# Substitutions in a nanobody facing a helix and a strand of a UPF0102 protein

A site built from a helix and a neighbouring strand poses a mixed chemical problem. On UPF0102 protein SAMN03080614_10395 from Proteinivoraceae, the helix exposes glutamines and charged side chains, whose contacts with water a binder must replace, while the strand presents aromatic rings and backbone amides. Every structure and binding effect described here is computed, not measured.

Target sequence: MNKQQLAKNGEDIAAQYLQSQGLILIRKNFRCKLGEIDLILQDKETIVFCEVKTRTNLKFGDPLEAIDKKKLNKLVKLAQYYLITEKNNNPFRIDCVGIYIQGEDYFINWIKNCTL

Starting nanobody: QVQLVESGGGLVQPGGSLRLSCAASGSTFGDYSTGWYRQAPGKQRELVAHITSYGSKSYADSVKGRFTISRDNAKNTVYLQMNSLKPEDTAVYYCNELRVRPSYYSESEDIVRVSWGQGTQVTVSS

This is the structural model for those sequences.
Amino acid sequence: MNKQQLAKNGEDIAAQYLQSQGLILIRKNFRCKLGEIDLILQDKETIVFCEVKTRTNLKFGDPLEAIDKKKLNKLVKLAQYYLITEKNNNPFRIDCVGIYIQGEDYFINWIKNCTL
Amino acid sequence: QVQLVESGGGLVQPGGSLRLSCAASGSTFGDYSTGWYRQAPGKQRELVAHITSYGSKSYADSVKGRFTISRDNAKNTVYLQMNSLKPEDTAVYYCNELRVRPSYYSESEDIVRVSWGQGTQVTVSS
Repeated sequence: MNKQQLAKNGEDIAAQYLQSQGLILIRKNFRCKLGEIDLILQDKETIVFCEVKTRTNLKFGDPLEAIDKKKLNKLVKLAQYYLITEKNNNPFRIDCVGIYIQGEDYFINWIKNCTL
Repeated sequence: QVQLVESGGGLVQPGGSLRLSCAASGSTFGDYSTGWYRQAPGKQRELVAHITSYGSKSYADSVKGRFTISRDNAKNTVYLQMNSLKPEDTAVYYCNELRVRPSYYSESEDIVRVSWGQGTQVTVSS
């Protein structure tokens, strides 16, 4: 499986996983002039904007170590843009999902409110 | 080991309907969620519909209002009812089952195991 296919598979697996945990999937791969959001979900009244990171090597570092403050600030702006254009007044949060593959298993690390 | 077999694909005219089945064997049905994916020639596989073990459902925007996912626990089978089919729906359709369990090695991680079927062809053509 090449790198692009691994990333796509990871995003879809994350979507299935988050739904199994009680979230409702609203949209995948939202794109606008400001950028792209991997997953948009709903957790009760809260709108969740989720960044998905899939690892392709045996390095065991924290998947979230690759997410810097600049990336997170951009995601907050994208989330606000989405909510304004959808005329949605619900509270929101940013979540991060790290995935690595070992054998046939996906190891998923879901960090809620990863901007805090 | 879980074995998934898709069936119900075929050739249908635009506006027609098909019902796909995803039959599972070798698993304890009820604790797994099921996803339907499709892959058209030259395109990447995409999640089309999903049903959780507790019955919550979701759909891709491109199929909302036309496709319905449902579960028959007695037959260990998940269905995808596809109505108002369009040429754009032409693809190989795959189901999967996703099992989630906590990791013993980290409180912040879950282990996800996924089983895939081999696919069934759907062709929408006049």

Numbering runs sequentially along each chain, without an antibody scheme. Initially, the binder's framework and CDR2 meet the target helix around Asp12, Gln16 and Gln19, while CDR3 covers target Tyr17 and pairs with the backbone of target Tyr106 and Ile108. Each round modifies the reference, the best design so far, and all substitutions are in the binder.

## Round 1: p.His50Pro, p.Asn96Glu, p.Ser108Leu, p.Arg113Tyr

This variant is predicted to bind far more loosely than the reference. Binder His50 and Asn96 originally hydrogen-bond to target Gln19 and Gln16. In a different pose, Pro50 instead meets target Phe92, and Glu96 pairs with target Lys77. Binder Leu108 only grazes the target, and Tyr113 loses the salt bridge to target Asp105. Removing polar partners plausibly undermines the original arrangement.

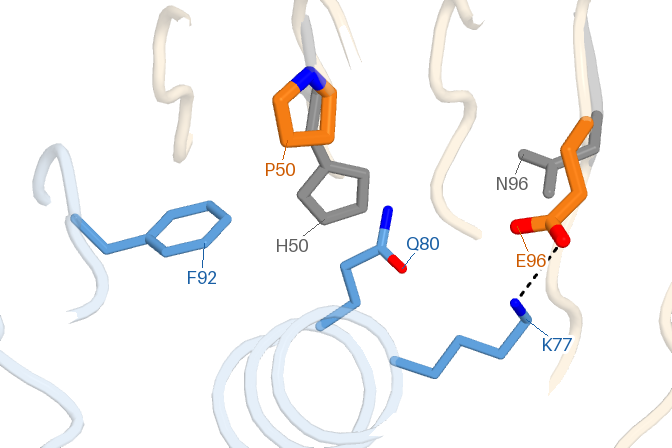
Substitutions p.His50Pro and p.Asn96Glu near target Lys77 and Phe92, with the old binder laid onto the new pose (old side chains gray, new orange, target residues blue). Each close-up shows one of several predicted models, with close polar atoms joined by dashes; a bond that most other predictions lack is treated as absent in the text.

## Round 2: p.Asp110Trp, p.Val112Tyr

The computed affinity of this variant falls far behind the reference. Binder Asp110 and Val112 normally lie against target Tyr17 and pair with the strand backbone. The variant cannot be placed reliably, so crowding by the larger rings is only an inference.

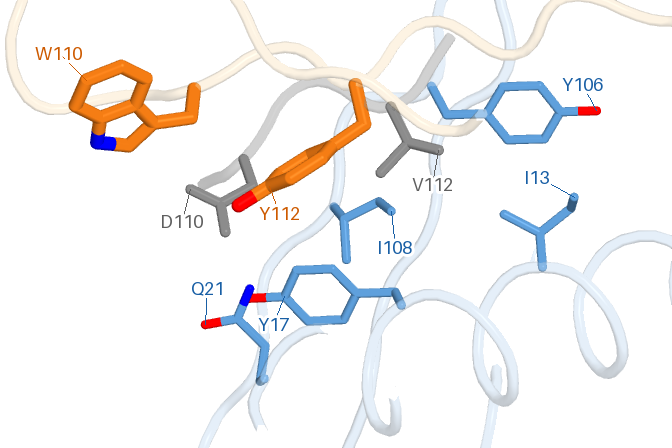
Substitutions p.Asp110Trp and p.Val112Tyr with target Tyr17, Tyr106 and Ile108.

## Round 3: p.Thr34His, p.Ile111Asp

With this pair, predicted affinity decreases sharply relative to the reference. Binder Ile111 rests against target Asp105 and Phe107; aspartate puts a negative charge beside Asp105, probably exchanging packing for repulsion, and the pose shifts. Binder position 34 merely brushes target Gln16 before and after.

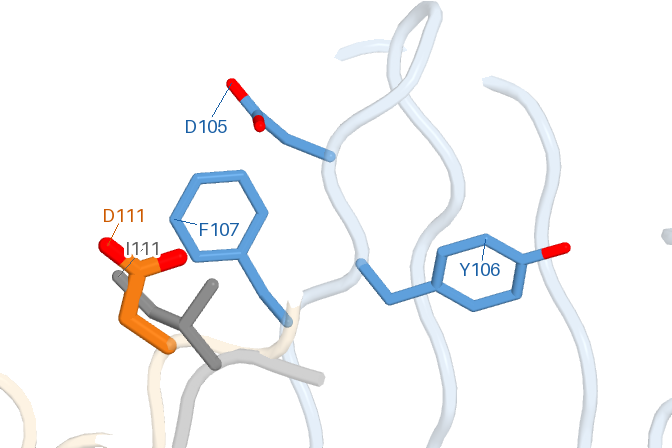
Substitution p.Ile111Asp with target Asp105, Tyr106 and Phe107.

## Round 4: p.Leu98Phe, p.Ser108Gly, p.Asp110Thr, p.Val114Lys

These substitutions yield a binder expected to grip far less firmly than the reference. No dependable pose emerges. Binder Leu98 ordinarily fits against target Gln16 and Tyr17, and Val114 against target Tyr106. Added bulk or charge could spoil that packing, but the four effects cannot be separated.

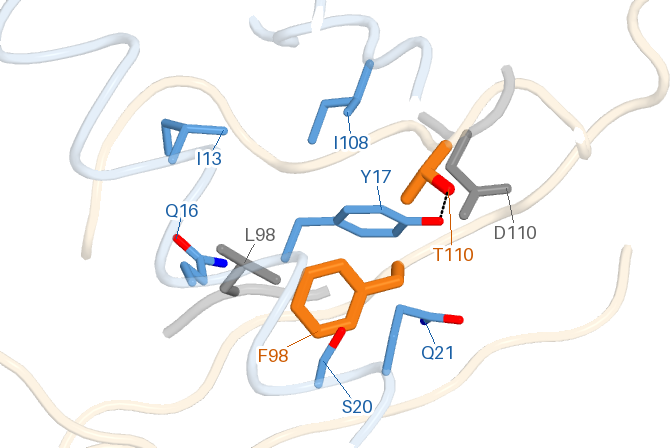
Substitutions p.Asp110Thr and p.Leu98Phe with target Gln16, Tyr17 and Ile108.

## Round 5: p.Leu98Arg, p.Val114Met

The prediction here is far looser binding than the reference. Longer side chains, one charged, replace the compact groups facing target Tyr17 and Tyr106. Burying arginine could be costly, although there is no trustworthy pose to confirm it.

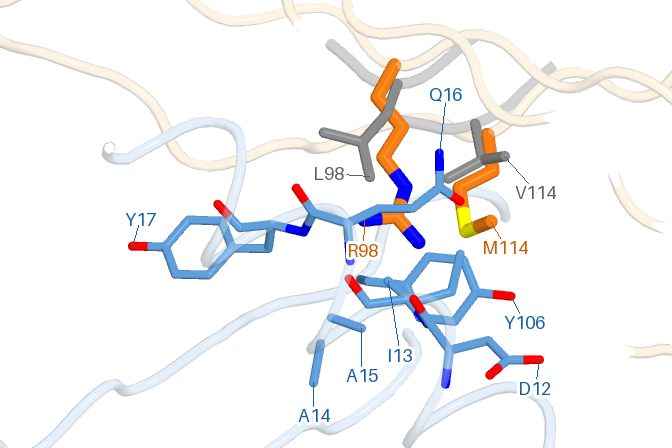
Substitutions p.Leu98Arg and p.Val114Met laid onto the earlier pose, near target Gln16, Tyr17 and Tyr106.

## Round 6: p.Thr34Ser, p.Val112Ser

Set against the reference, modelled affinity comes out far behind, and the pose is unresolved. Binder Thr34 hardly reaches the target, whereas Val112 sits against target Tyr17 and Ile108. Losing that hydrophobic contact is the likelier cause; together with round 2, this suggests a preference for valine's size and character.

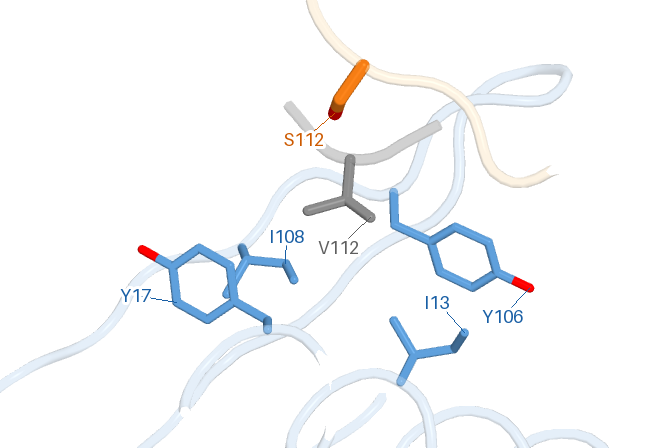
Substitution p.Val112Ser laid onto the earlier pose, near target Tyr17, Tyr106 and Ile108.

## Round 7: p.Thr52Ala, p.Tyr54Arg, p.Glu109Arg, p.Arg113Trp

Predicted affinity decreases relative to the reference. Binder position 52 loses its packing against target Gln19, and position 54 its hydrogen bonds to the target backbone. At target Asp105, a hydrogen bond from binder Trp113 replaces the salt bridge. New salt bridges, including binder Arg109 to target Asp62, apparently fail to compensate.

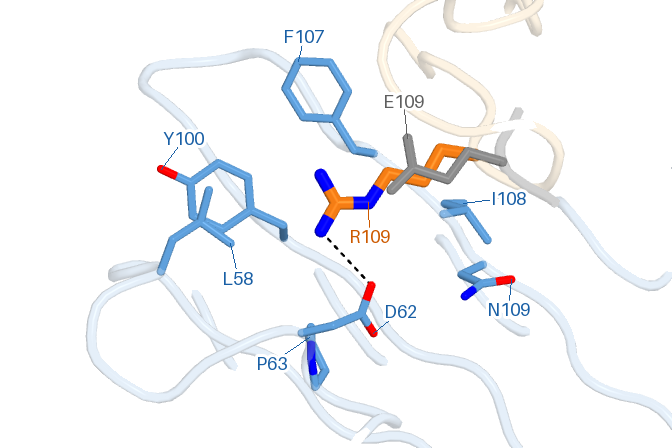
Substitution p.Glu109Arg with target Asp62, Phe107 and Asn109.

## Round 8: p.Ser58Ala, p.Val114Thr

This pair yields a binder predicted to hold less firmly than the reference. In a different pose, binder position 58 trades its hydrogen bond to target Gln19 for packing against target Tyr106, which position 114 leaves. Removing one hydroxyl and adding another may mismatch both original surroundings.

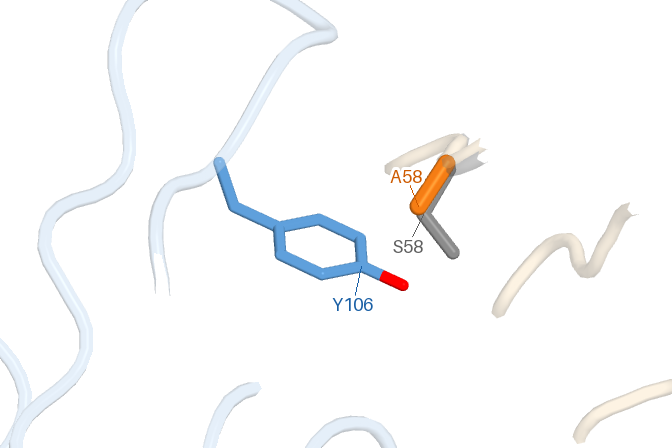
Substitution p.Ser58Ala near target Tyr106, with the old binder laid onto the new pose.

## Round 9: p.Val100Ala, p.Glu109Lys, p.Asp110Leu, p.Arg113Thr

Binding is predicted to be looser than in the reference. Binder Ala100 no longer reaches target Tyr17, and Leu110 keeps its packing and backbone pairing but cannot hydrogen-bond to that tyrosine. Binder Thr113 reduces the salt bridge with target Asp105 to a hydrogen bond, while binder Lys109 remains peripheral. These losses may add up.

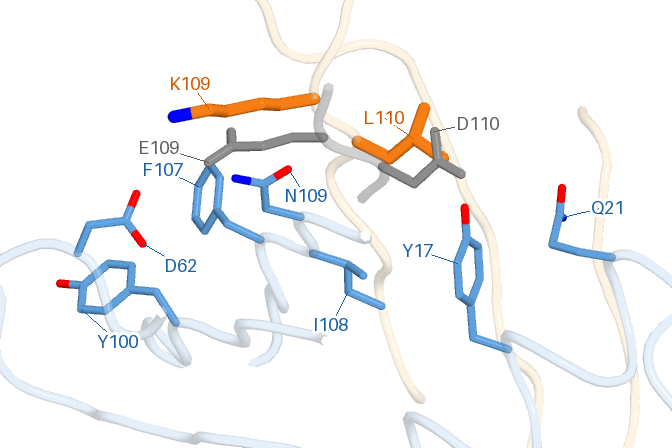
Substitutions p.Asp110Leu and p.Glu109Lys with target Tyr17, Asp62 and Ile108.

## Round 10: p.Asn96Arg, p.Ser108Thr

Computed affinity comes out far behind the reference, which is still the starting design. No reliable pose is found. Binder Ser108 makes only glancing contact, so the more plausible cause is replacing Asn96, a short hydrogen-bond partner of target Gln16, with a long charged chain.

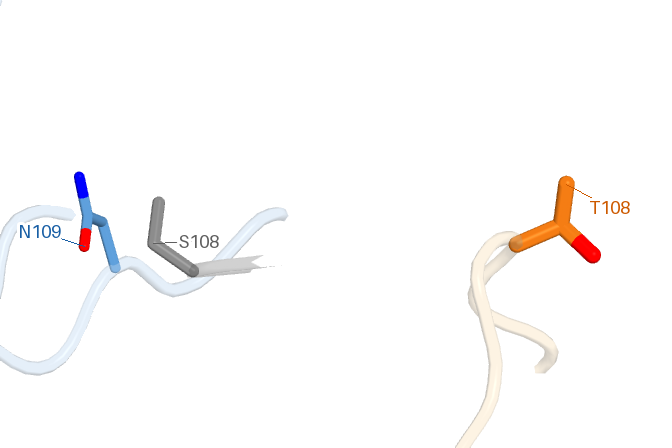
Substitution p.Ser108Thr laid onto the earlier pose, near target Asn109.

## Round 11: p.Tyr32His, p.Asp110Thr

Predicted affinity increases relative to the reference, and both substitutions are carried forward. Binder Thr110 preserves aspartate's contacts with target Tyr17 and Ile108, perhaps at a lower cost of shedding water. Its presence in round 4 shows that it cannot guarantee a gain. Binder position 32 makes no lasting contact either way. Elsewhere, binder Leu98 gains packing against target Ile13, while His50 loses its hydrogen bond to target Gln19.

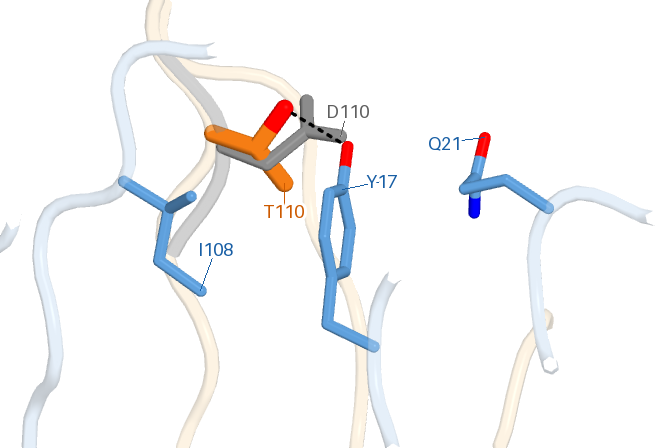
Substitution p.Asp110Thr with target Tyr17, Gln21 and Ile108.

## Round 12: p.Ser33Asp, p.Ser108Gly

These substitutions yield a binder expected to grip more firmly, and it becomes the reference. Binder position 33 exchanges a hydrogen bond to target Gln16 for packing against target Ser20, while Gly108 stays marginal. Binder Leu47 gains contact with target Asp12, though Leu98 leaves target Ile13 and Tyr17. The local contacts do not clearly explain the gain.

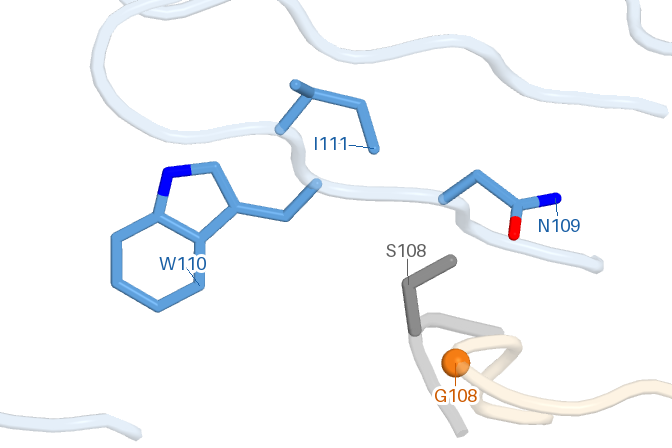
Substitution p.Ser108Gly with target Asn109, Trp110 and Ile111.

## Round 13: p.Gly35Phe, p.Leu98Val

This variant is modelled as binding more loosely than the reference. Binder Val98 still contacts target Gln16, and Phe35 presses against target Gln16 and Gln19, where glycine made little contact. However, the pose shifts and binder Tyr37 loses packing against the helix, suggesting that the ring acts as a wedge.

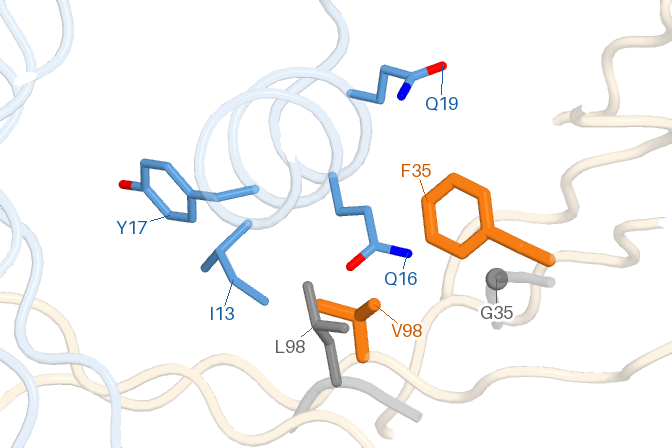
Substitutions p.Gly35Phe and p.Leu98Val with target Gln16, Tyr17 and Gln19.

## Round 14: p.Thr34Phe, p.Tyr54Ser, p.Ser56Arg, p.Tyr104Pro

Computed affinity comes out ahead of the reference, and all four substitutions are kept. Binder Arg56 reaches target Ile24, which the shorter serine did not, while Ser54 gives up hydrogen bonds to the backbone of target Gln19 and Gly22. Binder Phe34 and Pro104 make little or no contact. Binder Tyr105 now meets target Phe107, and binder His50 hydrogen-bonds to target Gln16. The gains may outweigh the losses, but no single substitution can be credited.

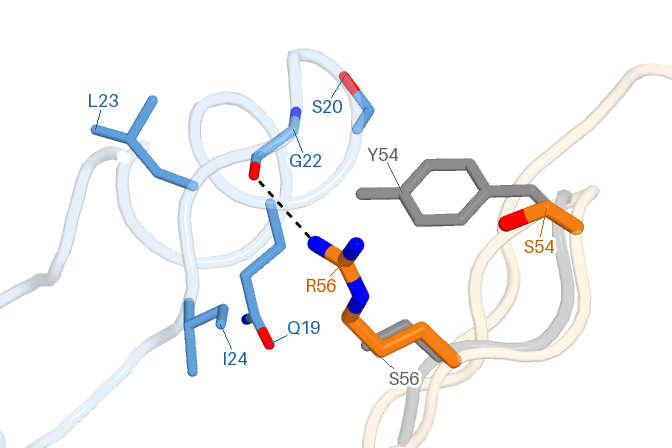
Substitutions p.Tyr54Ser and p.Ser56Arg with target Gln19, Gly22 and Ile24.

## Round 15: p.Gly35Tyr, p.Arg56Thr

Predicted affinity decreases greatly relative to the reference. Binder Tyr35 gains packing and a hydrogen bond with target Gln16, but Thr56 loses target Ile24, and framework contacts with target Gln5 and Asp12 are lost. As in round 13, a ring at position 35 may push the framework off the helix.

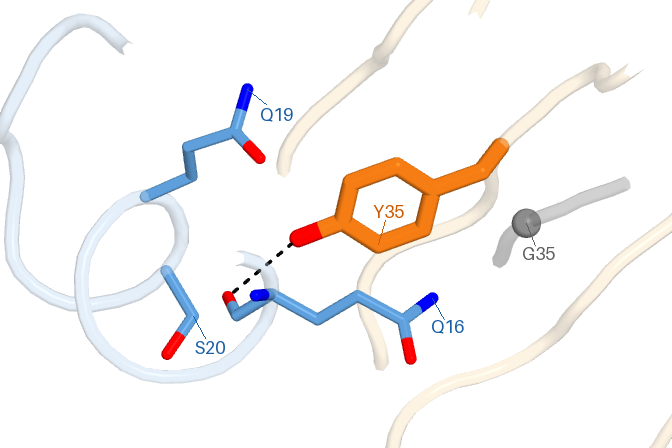
Substitution p.Gly35Tyr with target Gln16, Gln19 and Ser20.

## The resulting design and the target's preferences

The best design is that of round 14, predicted to bind far better than the start. It carries p.Tyr32His, p.Ser33Asp, p.Thr34Phe, p.Tyr54Ser, p.Ser56Arg, p.Tyr104Pro, p.Ser108Gly and p.Asp110Thr.

Final sequence: QVQLVESGGGLVQPGGSLRLSCAASGSTFGDHDFGWYRQAPGKQRELVAHITSSGRKSYADSVKGRFTISRDNAKNTVYLQMNSLKPEDTAVYYCNELRVRPSPYSEGETIVRVSWGQGTQVTVSS

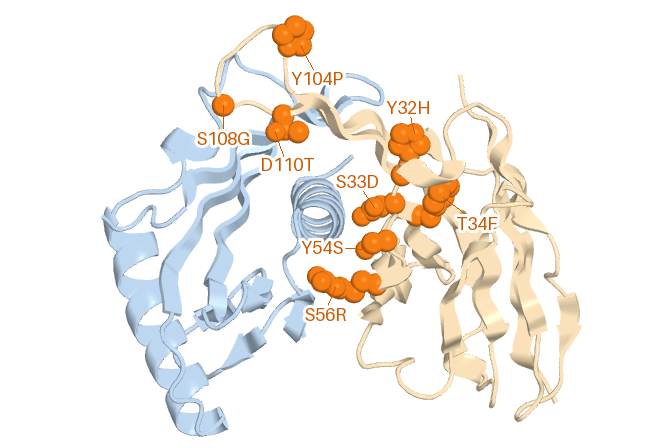
The final complex, with the target pale blue, the binder pale orange and side chains that differ from the start as orange spheres.

Because substitutions always come in groups, individual preferences remain inferences. Along the helix, the predictions favor hydrogen-bonding side chains at binder positions 37, 50, 58 and 96 to meet target Gln16 and Gln19. They also favor glycine at binder position 35 and a long side chain at 56 to reach target Ile24.

Around target Tyr17 and the strand, they favor aliphatic residues at binder positions 98, 100, 111, 112 and 114, a small neutral hydrogen-bonding residue at 110, and arginine at 113 opposite target Asp105. They disfavor rings at binder position 35, charge at 96, an acid at 111, and bulkier or more polar replacements at 98, 112 and 114.